Researcher: A loop methionine stands out at this site on the target, a bacterial putative pre-16S rRNA nuclease.

The target sequence is MNVWVGIDPGEKRIGMARADAMGVLATPRGVSANRDELLRWLKSVEEDYGLAGVIVGCPRNMDGSFGPMALRSLELTRWLRQGVEVPVRLWDERLTTQQAQSVGKEATIDEKAAAILLQSYLDAGTPDADDPPGLLDADSGKNTG

The starting minibinder, 63 residues long, is SNMSPAEKKRALVRIKIVTYNYSRWMLTGDLGYRREFRKHLFMFIRDFPADPVVPKLKLFLGQ

Predicted structure:
Amino acid sequence: MNVWVGIDPGEKRIGMARADAMGVLATPRGVSANRDELLRWLKSVEEDYGLAGVIVGCPRNMDGSFGPMALRSLELTRWLRQGVEVPVRLWDERLTTQQAQSVGKEATIDEKAAAILLQSYLDAGTPDADDPPGLLDADSGKNTG
Amino acid sequence: SNMSPAEKKRALVRIKIVTYNYSRWMLTGDLGYRREFRKHLFMFIRDFPADPVVPKLKLFLGQ
């Protein structure tokens, strides 16, 4: 009974969501204030349910380019990979035009965003998803060899 | 999906019942939960055959 987890890395808080035992329905599970709280929560999910993997939201601009939020997601993903033994995957939010129209300037609930993200991954059949090559190129680490 | 917003809402209510009873069956071993899970699983597939989750639900028909 291993479950998938969804993570929405906000600027100040990290939204969390978890799948049910059938892998069908994503549910919000609160927010973490920092990466250490997040890692402790992930370990508790692993102990309680078994962890299948972690999905981290990777937003794109409308033109398909990666911005600061995508790089934040990449940084968190790399950090999590050192702390867990299961896949940690970046997942492009299949955002509707509704989200592109903006719901206002206030970010309100990161855990709902995490659940929406995770639900889209479950609906897609939990596919393998490698880091986008363009995201790695945008990371200046490529130049240090 | 091709489903209307109202159909999606009805499907969401029904899928919660399916997943709830499955989870309770797994945690307790109580065959009453298995019976309710299977009942609502079949009814969901019957009532929402176009829902994208249906192929995954069909994998559970042998449970």

How do they meet?

Modeller: Binder residues Val18, Tyr22, Phe37 and Phe60 surround that methionine, target Met22, while binder Ile15 and Val53 rest against target Val24. All structures and outcomes here come from predicting and scoring the interface, with none confirmed by experiment.

Researcher: Call the best binder so far the parent. What does p.Met26Arg do to it? That first-helix methionine only grazes target Met1.

Modeller: This candidate scores above the start and becomes the parent. Arginine lies more fully against target Met1, which may explain the gain in this setting.

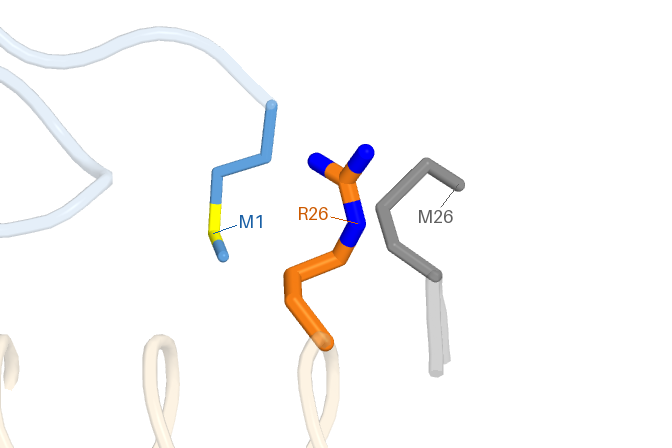
The p.Met26Arg replacement beside target Met1, with the old side chain gray, the new one orange and target residues blue. Dashes in these pictures mark polar contacts in a single prediction; the discussion ignores those that don't recur across predictions.

Researcher: And p.Ser4Thr, at a loop position without lasting target contact?

Modeller: The score is essentially unchanged, so the parent stays. Threonine does not engage the target either.

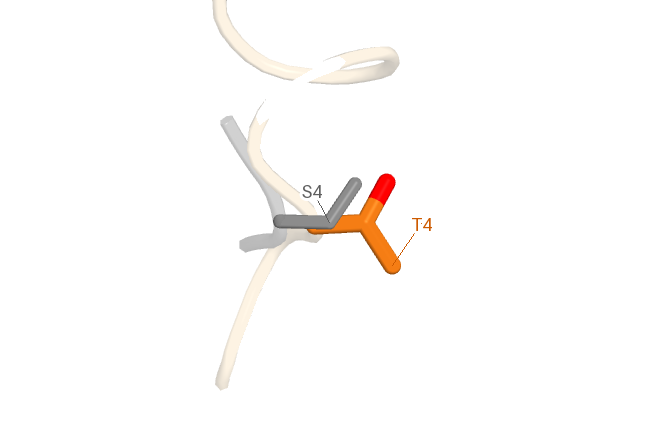
The p.Ser4Thr replacement, with the old binder superimposed on the new pose and no target residue nearby.

Researcher: What about p.Arg26Trp, where arginine lies against target Met1?

Modeller: It is far inferior by the score. No reliable binding arrangement emerges, so poor accommodation of the rigid indole ring is only a guess.

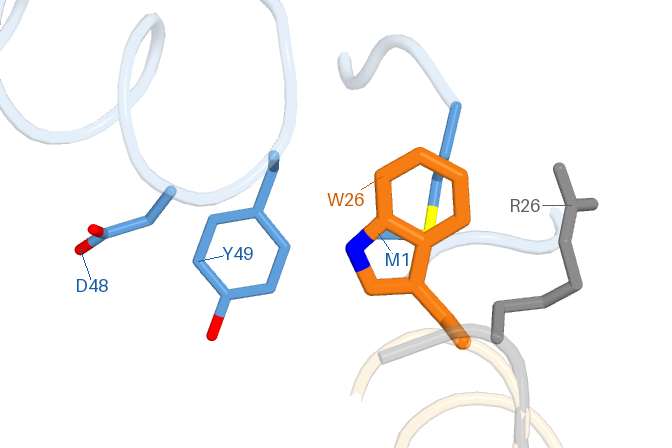
The p.Arg26Trp variant overlaid on the parent's pose, near target Met1, Asp48 and Tyr49.

Researcher: In the binder's first helix, Leu12 touches target Gln101 and Ser102, and Leu27 touches target Met1 and Tyr49. How does p.Leu12Val with p.Leu27Ile fare?

Modeller: That is a poorer predicted binder. Valine has no stable partner, isoleucine keeps only target Met1, and binder Thr19 loses target Val24. The beta-branched side chains may lack leucine's reach, though neither is tested alone.

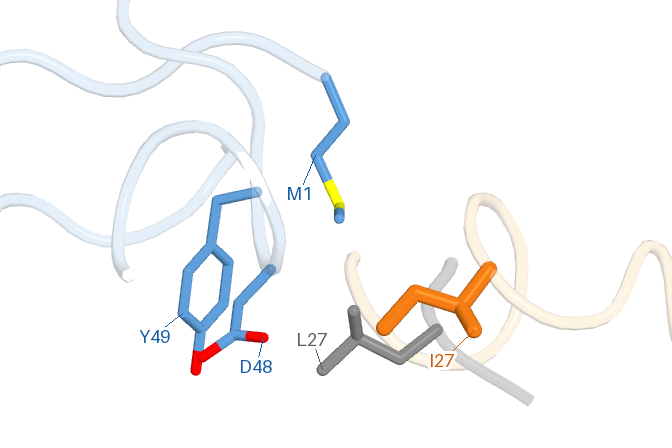
The p.Leu27Ile replacement with target Met1, Asp48 and Tyr49.

Researcher: Suppose p.Ile15Pro comes with p.Arg26Met, changing residues that touch target Val24 and Met1, respectively?

Modeller: The candidate scores far below the parent and cannot be placed with confidence. Proline lacks a backbone amide hydrogen and could disrupt the first helix, but losing arginine may contribute.

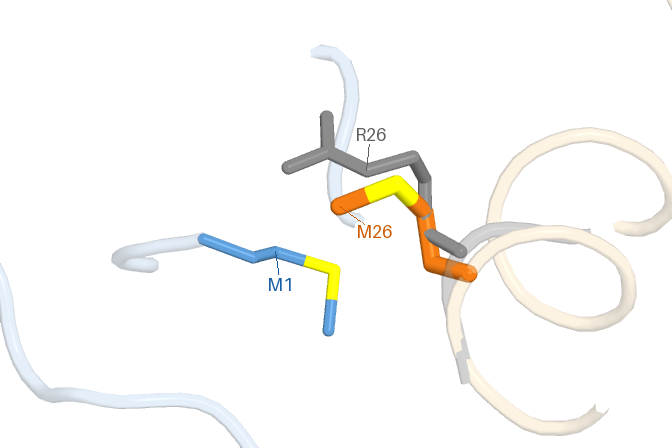
The p.Arg26Met replacement overlaid on the parent's pose, beside target Met1.

Researcher: What of p.Thr19Val with p.Tyr20Gly, both in the first helix? In this parent, threonine touches target Asp20 and Val24, while tyrosine has no regular partner.

Modeller: The pair is superior by the score, and both carry forward. Valine keeps those contacts and adds target Met22; glycine makes no lasting contact. Exchanging a hydroxyl for a methyl plausibly suits this nonpolar patch, although the credit cannot be divided.

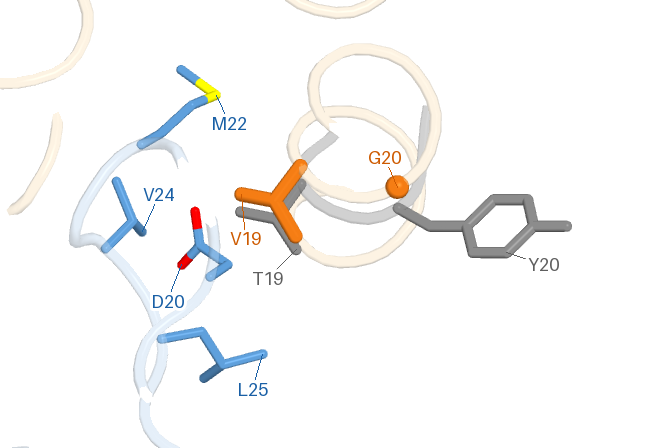
The p.Thr19Val and p.Tyr20Gly replacements with target Asp20, Met22, Val24 and Leu25.

Researcher: That valine touches target Asp20, Met22 and Val24, and binder Tyr22 covers target Ala21 and Met22. What follows from p.Val19His with p.Tyr22Ala?

Modeller: A far poorer predicted binder, with no dependable placement. Histidine may crowd the target loop, alanine may leave it uncovered, or both.

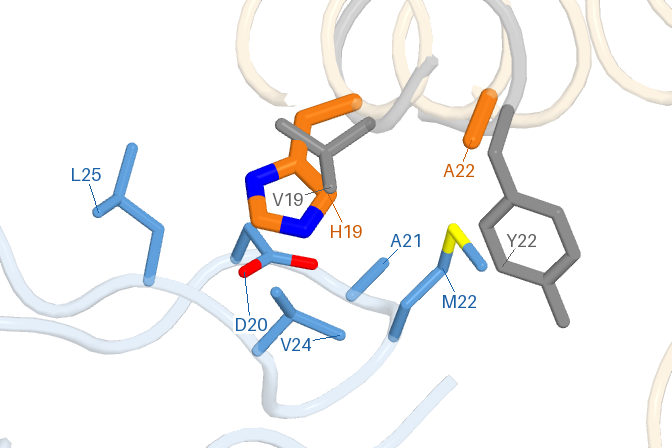
The p.Val19His and p.Tyr22Ala replacements overlaid on the parent's pose, around target Asp20, Ala21, Met22 and Val24.

Researcher: And p.Arg26Met with p.Asp51Ser? Arginine meets target Met1, while the loop aspartate holds no target contact.

Modeller: Together they score far below the parent. Neither new residue engages the target consistently. Losing target Met1 may matter, but the contacts hardly explain so large a drop.

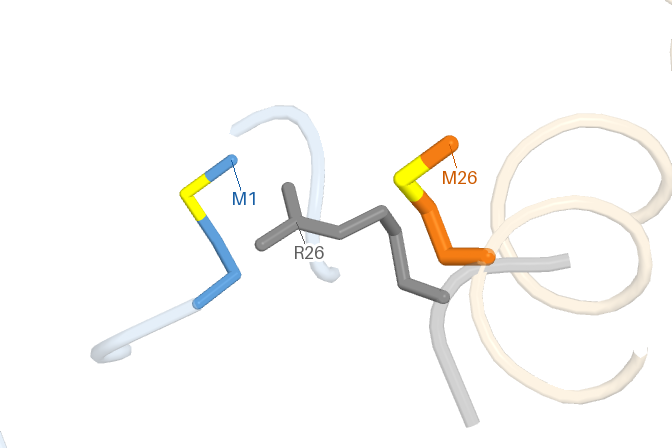
The p.Arg26Met replacement beside target Met1.

Researcher: Binder Phe37 and Phe60 reach target Met22 from the second and third helices. What happens with p.Phe37Val and p.Phe60Tyr?

Modeller: By the score, the candidate is far inferior. Its position on the target is uncertain. Removing one ring and adding a hydroxyl to the other could spoil the methionine's hydrophobic pocket.

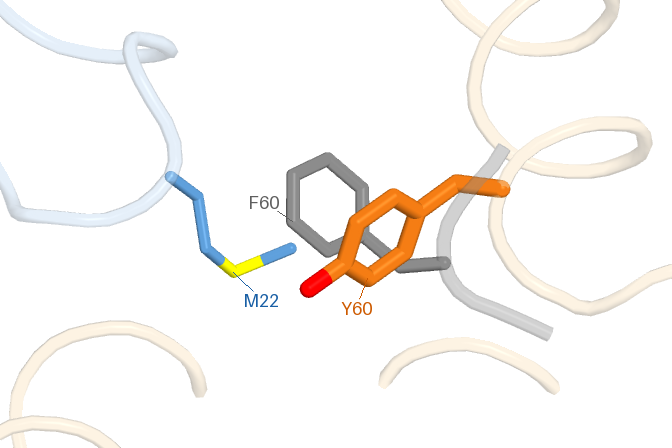
The p.Phe60Tyr replacement overlaid on the parent's pose, beside target Met22.

Researcher: How about p.Ser23Asp with p.Leu59Gln? The first-helix serine brushes target Ala21, and the third-helix leucine has no persistent target contact.

Modeller: This is a better predicted binder and the new parent. Aspartate hydrogen-bonds to the backbone of target Ala21 and rests against target Asp20, despite their like charges. Binder Lys56 settles against target Gly23 but loses its hydrogen bond to the backbone of target Leu122. The new bond may outweigh the repulsion, though glutamine could also contribute.

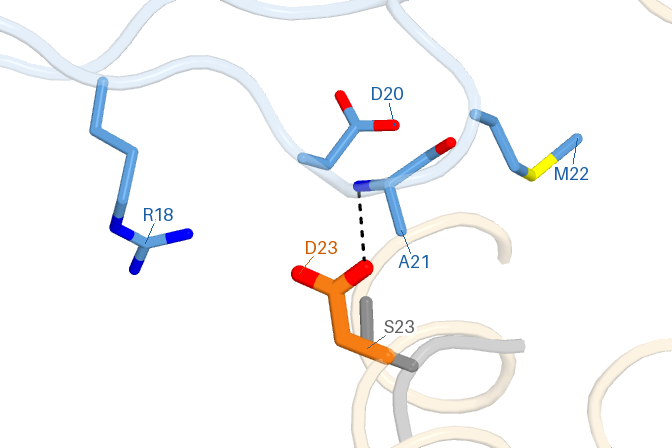
The p.Ser23Asp replacement with target Arg18, Asp20, Ala21 and Met22.

Researcher: What does p.Val19Tyr do alone, where valine meets target Asp20, Met22 and Val24?

Modeller: It scores far below the parent, and no trustworthy complex emerges. As with histidine, a ring is probably too large for a space that accepts threonine or valine.

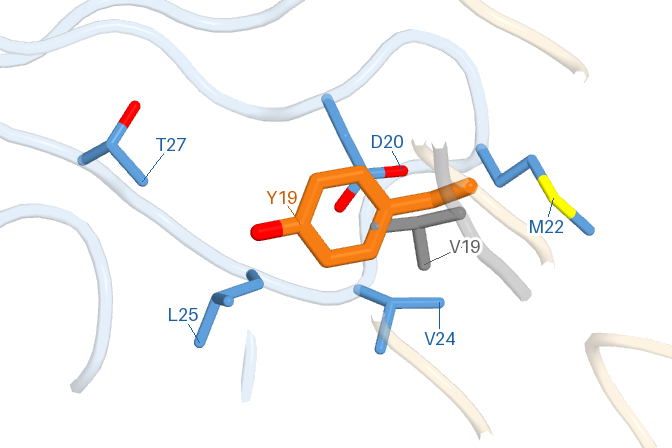
The p.Val19Tyr replacement with target Asp20, Met22, Val24, Leu25 and Thr27.

Researcher: And p.Tyr22Val with p.Lys56Ile? Tyrosine covers target Ala21 and Met22, while the third-helix lysine touches target Gly23 and hydrogen-bonds to its backbone.

Modeller: The result is a far poorer predicted binder, without a reliable docking position. Valine offers less surface and isoleucine's side chain cannot donate a hydrogen bond, so either could be responsible.

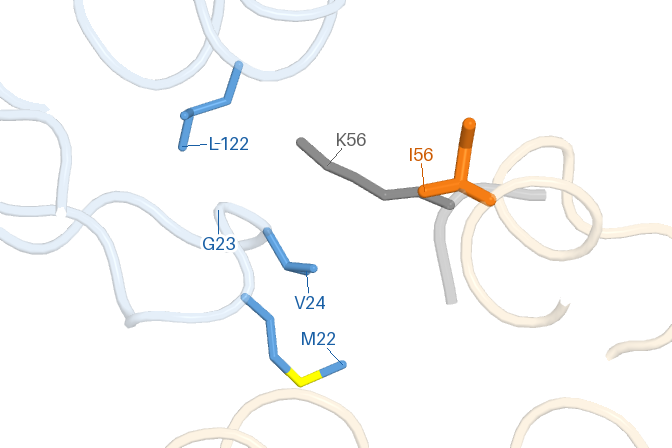
The p.Lys56Ile replacement overlaid on the parent's pose, near target Met22, Gly23, Val24 and Leu122.

Researcher: What about p.Pro5Ala, early in the first helix, where proline has no stable target partner?

Modeller: It scores about level with the parent, which is retained. Alanine likewise stays out of the interface.

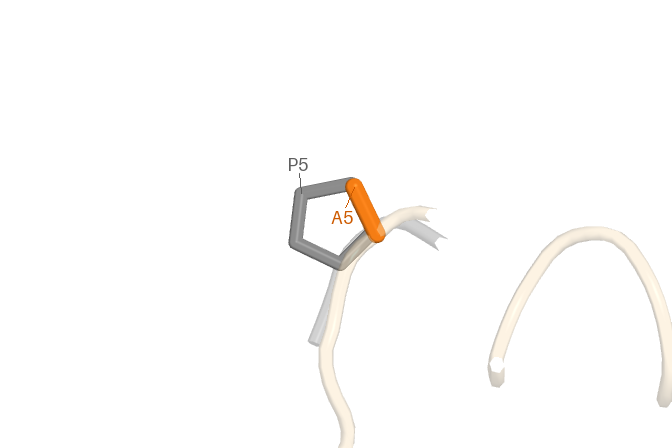
The p.Pro5Ala replacement, with no target residue close enough to draw.

Researcher: Binder Ile15 rests on target Val24, and binder Phe60 on target Met22. How does p.Ile15Ala with p.Phe60Trp compare?

Modeller: It is far inferior by the score. Alanine loses target Val24 and only skims target Leu25, while tryptophan keeps target Met22. Binder Lys56 no longer nestles against target Gly23, though binder Arg26 gains contact with target Ala21 and hydrogen bonds to the backbones of target Met1 and Tyr49. Those gains apparently cannot offset lost hydrophobic cover or a bulkier ring.

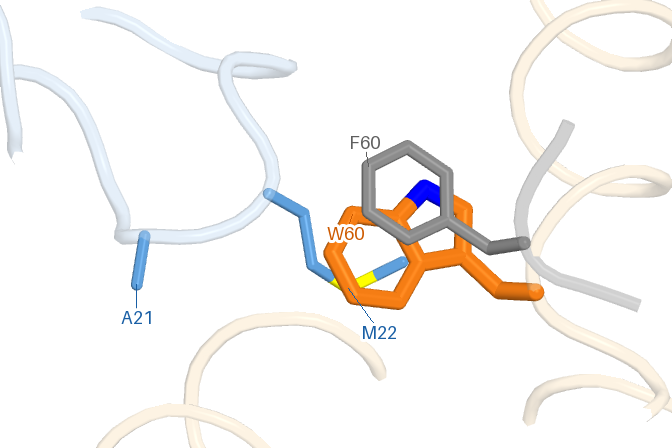
The p.Phe60Trp replacement with target Ala21 and Met22.

Researcher: Suppose p.Lys8His accompanies p.Arg26Trp? The first-helix lysine lacks a regular partner, and arginine touches target Met1.

Modeller: The candidate scores below the parent. Yet tryptophan touches target Met1, Ala21 and Tyr49, binder Asp23 forms a salt bridge with target Arg18, and binder Leu27 reaches target Asp48. These added contacts leave the decline unexplained.

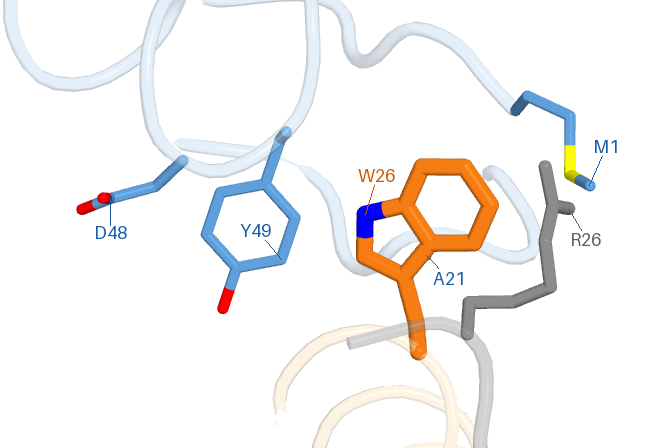
The p.Arg26Trp replacement with target Met1, Ala21, Asp48 and Tyr49.

Researcher: And p.Tyr22Val by itself, replacing the ring over target Ala21 and Met22?

Modeller: That makes a poorer predicted binder. Valine keeps only target Met22, binder Lys16 loses target Leu25, and binder Val19 loses target Val24. Binder Asp23 trades its like-charge pairing with target Asp20 for a salt bridge with target Arg18, and binder Arg26 gains target Ala21 and a hydrogen bond to target Met1's backbone. Tyrosine probably helps seat the helix along the loop.

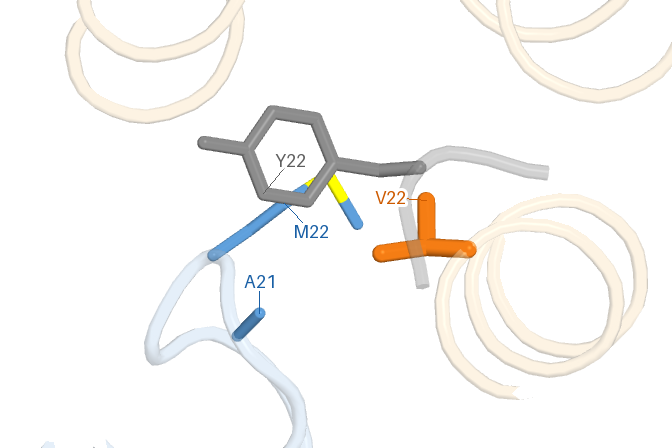
The p.Tyr22Val replacement with target Ala21 and Met22.

Researcher: What of p.Lys8Ile with p.Leu27Lys? The original lysine holds no target contact, while leucine leans on target Tyr49.

Modeller: By the score, the pair is inferior. Isoleucine finds no partner and the new lysine still meets target Tyr49, so the contacts give no clear reason. A charged side chain may suit that aromatic surface less well.

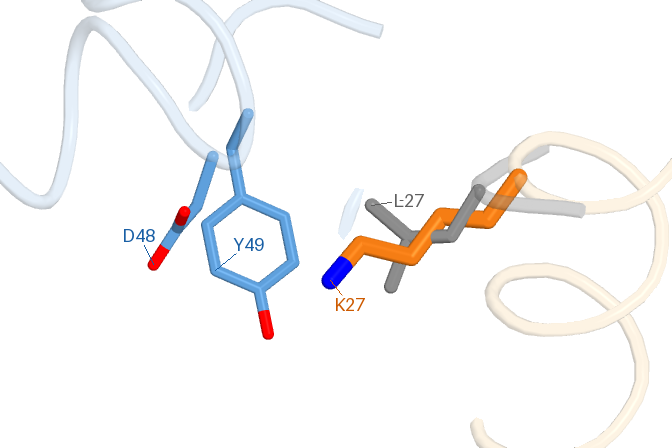
The p.Leu27Lys replacement with target Asp48 and Tyr49.

Researcher: How does p.Ser4Thr fare with p.Arg26Met? Serine has no lasting target contact, and arginine lies against target Met1.

Modeller: It roughly ties with the parent, so neither replacement is kept. Threonine remains unengaged, while methionine holds target Met1 this time. That contact may matter more than arginine's charge.

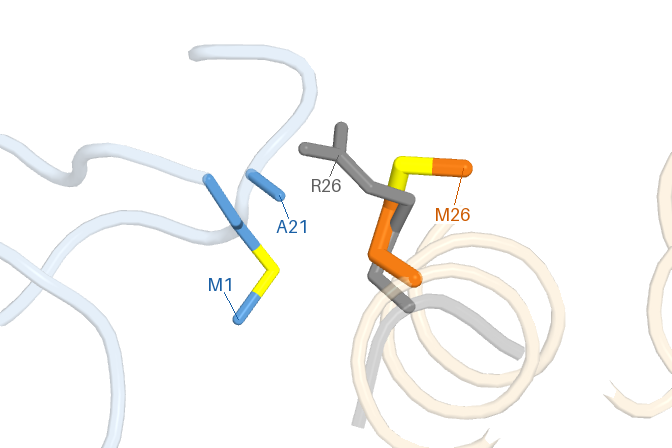
The p.Arg26Met replacement with target Met1 and Ala21.

Researcher: Which design is best overall?

Modeller: The one carrying p.Thr19Val, p.Tyr20Gly, p.Ser23Asp, p.Met26Arg and p.Leu59Gln. It scores far above the start, with a confidently predicted interface.

Its sequence is SNMSPAEKKRALVRIKIVVGNYDRWRLTGDLGYRREFRKHLFMFIRDFPADPVVPKLKQFLGQ

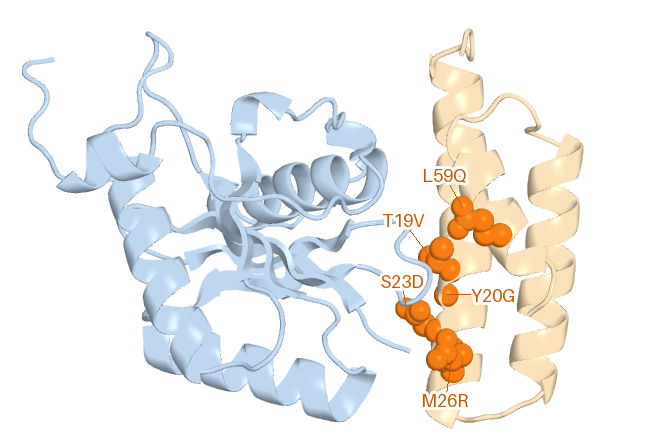
The final complex, with the target pale blue, the binder pale orange and side chains differing from the start as orange spheres.

Researcher: What does this target want from a binder?

Modeller: The predictions favor a close hydrophobic fit around its loop. Binder Val18, Tyr22, Phe37 and Phe60 enclose target Met22, binder Ile15 and Val53 cover target Val24, and a compact valine at binder position 19 bridges both. Binder Asp23 and Lys56 supply polar groups that bond to the loop's backbone. Nearby, the predictions favor leucine at binder position 27 against target Tyr49, and a long, flexible side chain at 26 against target Met1, with arginine more dependable than methionine.

In the binder, they argue against a large ring at 19, a small residue at 22 and tryptophan at 26. Paired replacements also caution against proline or alanine at 15, or altering the pocket's phenylalanines. Extra contacts at the rim do not appear to compensate for a disturbed fit around the loop.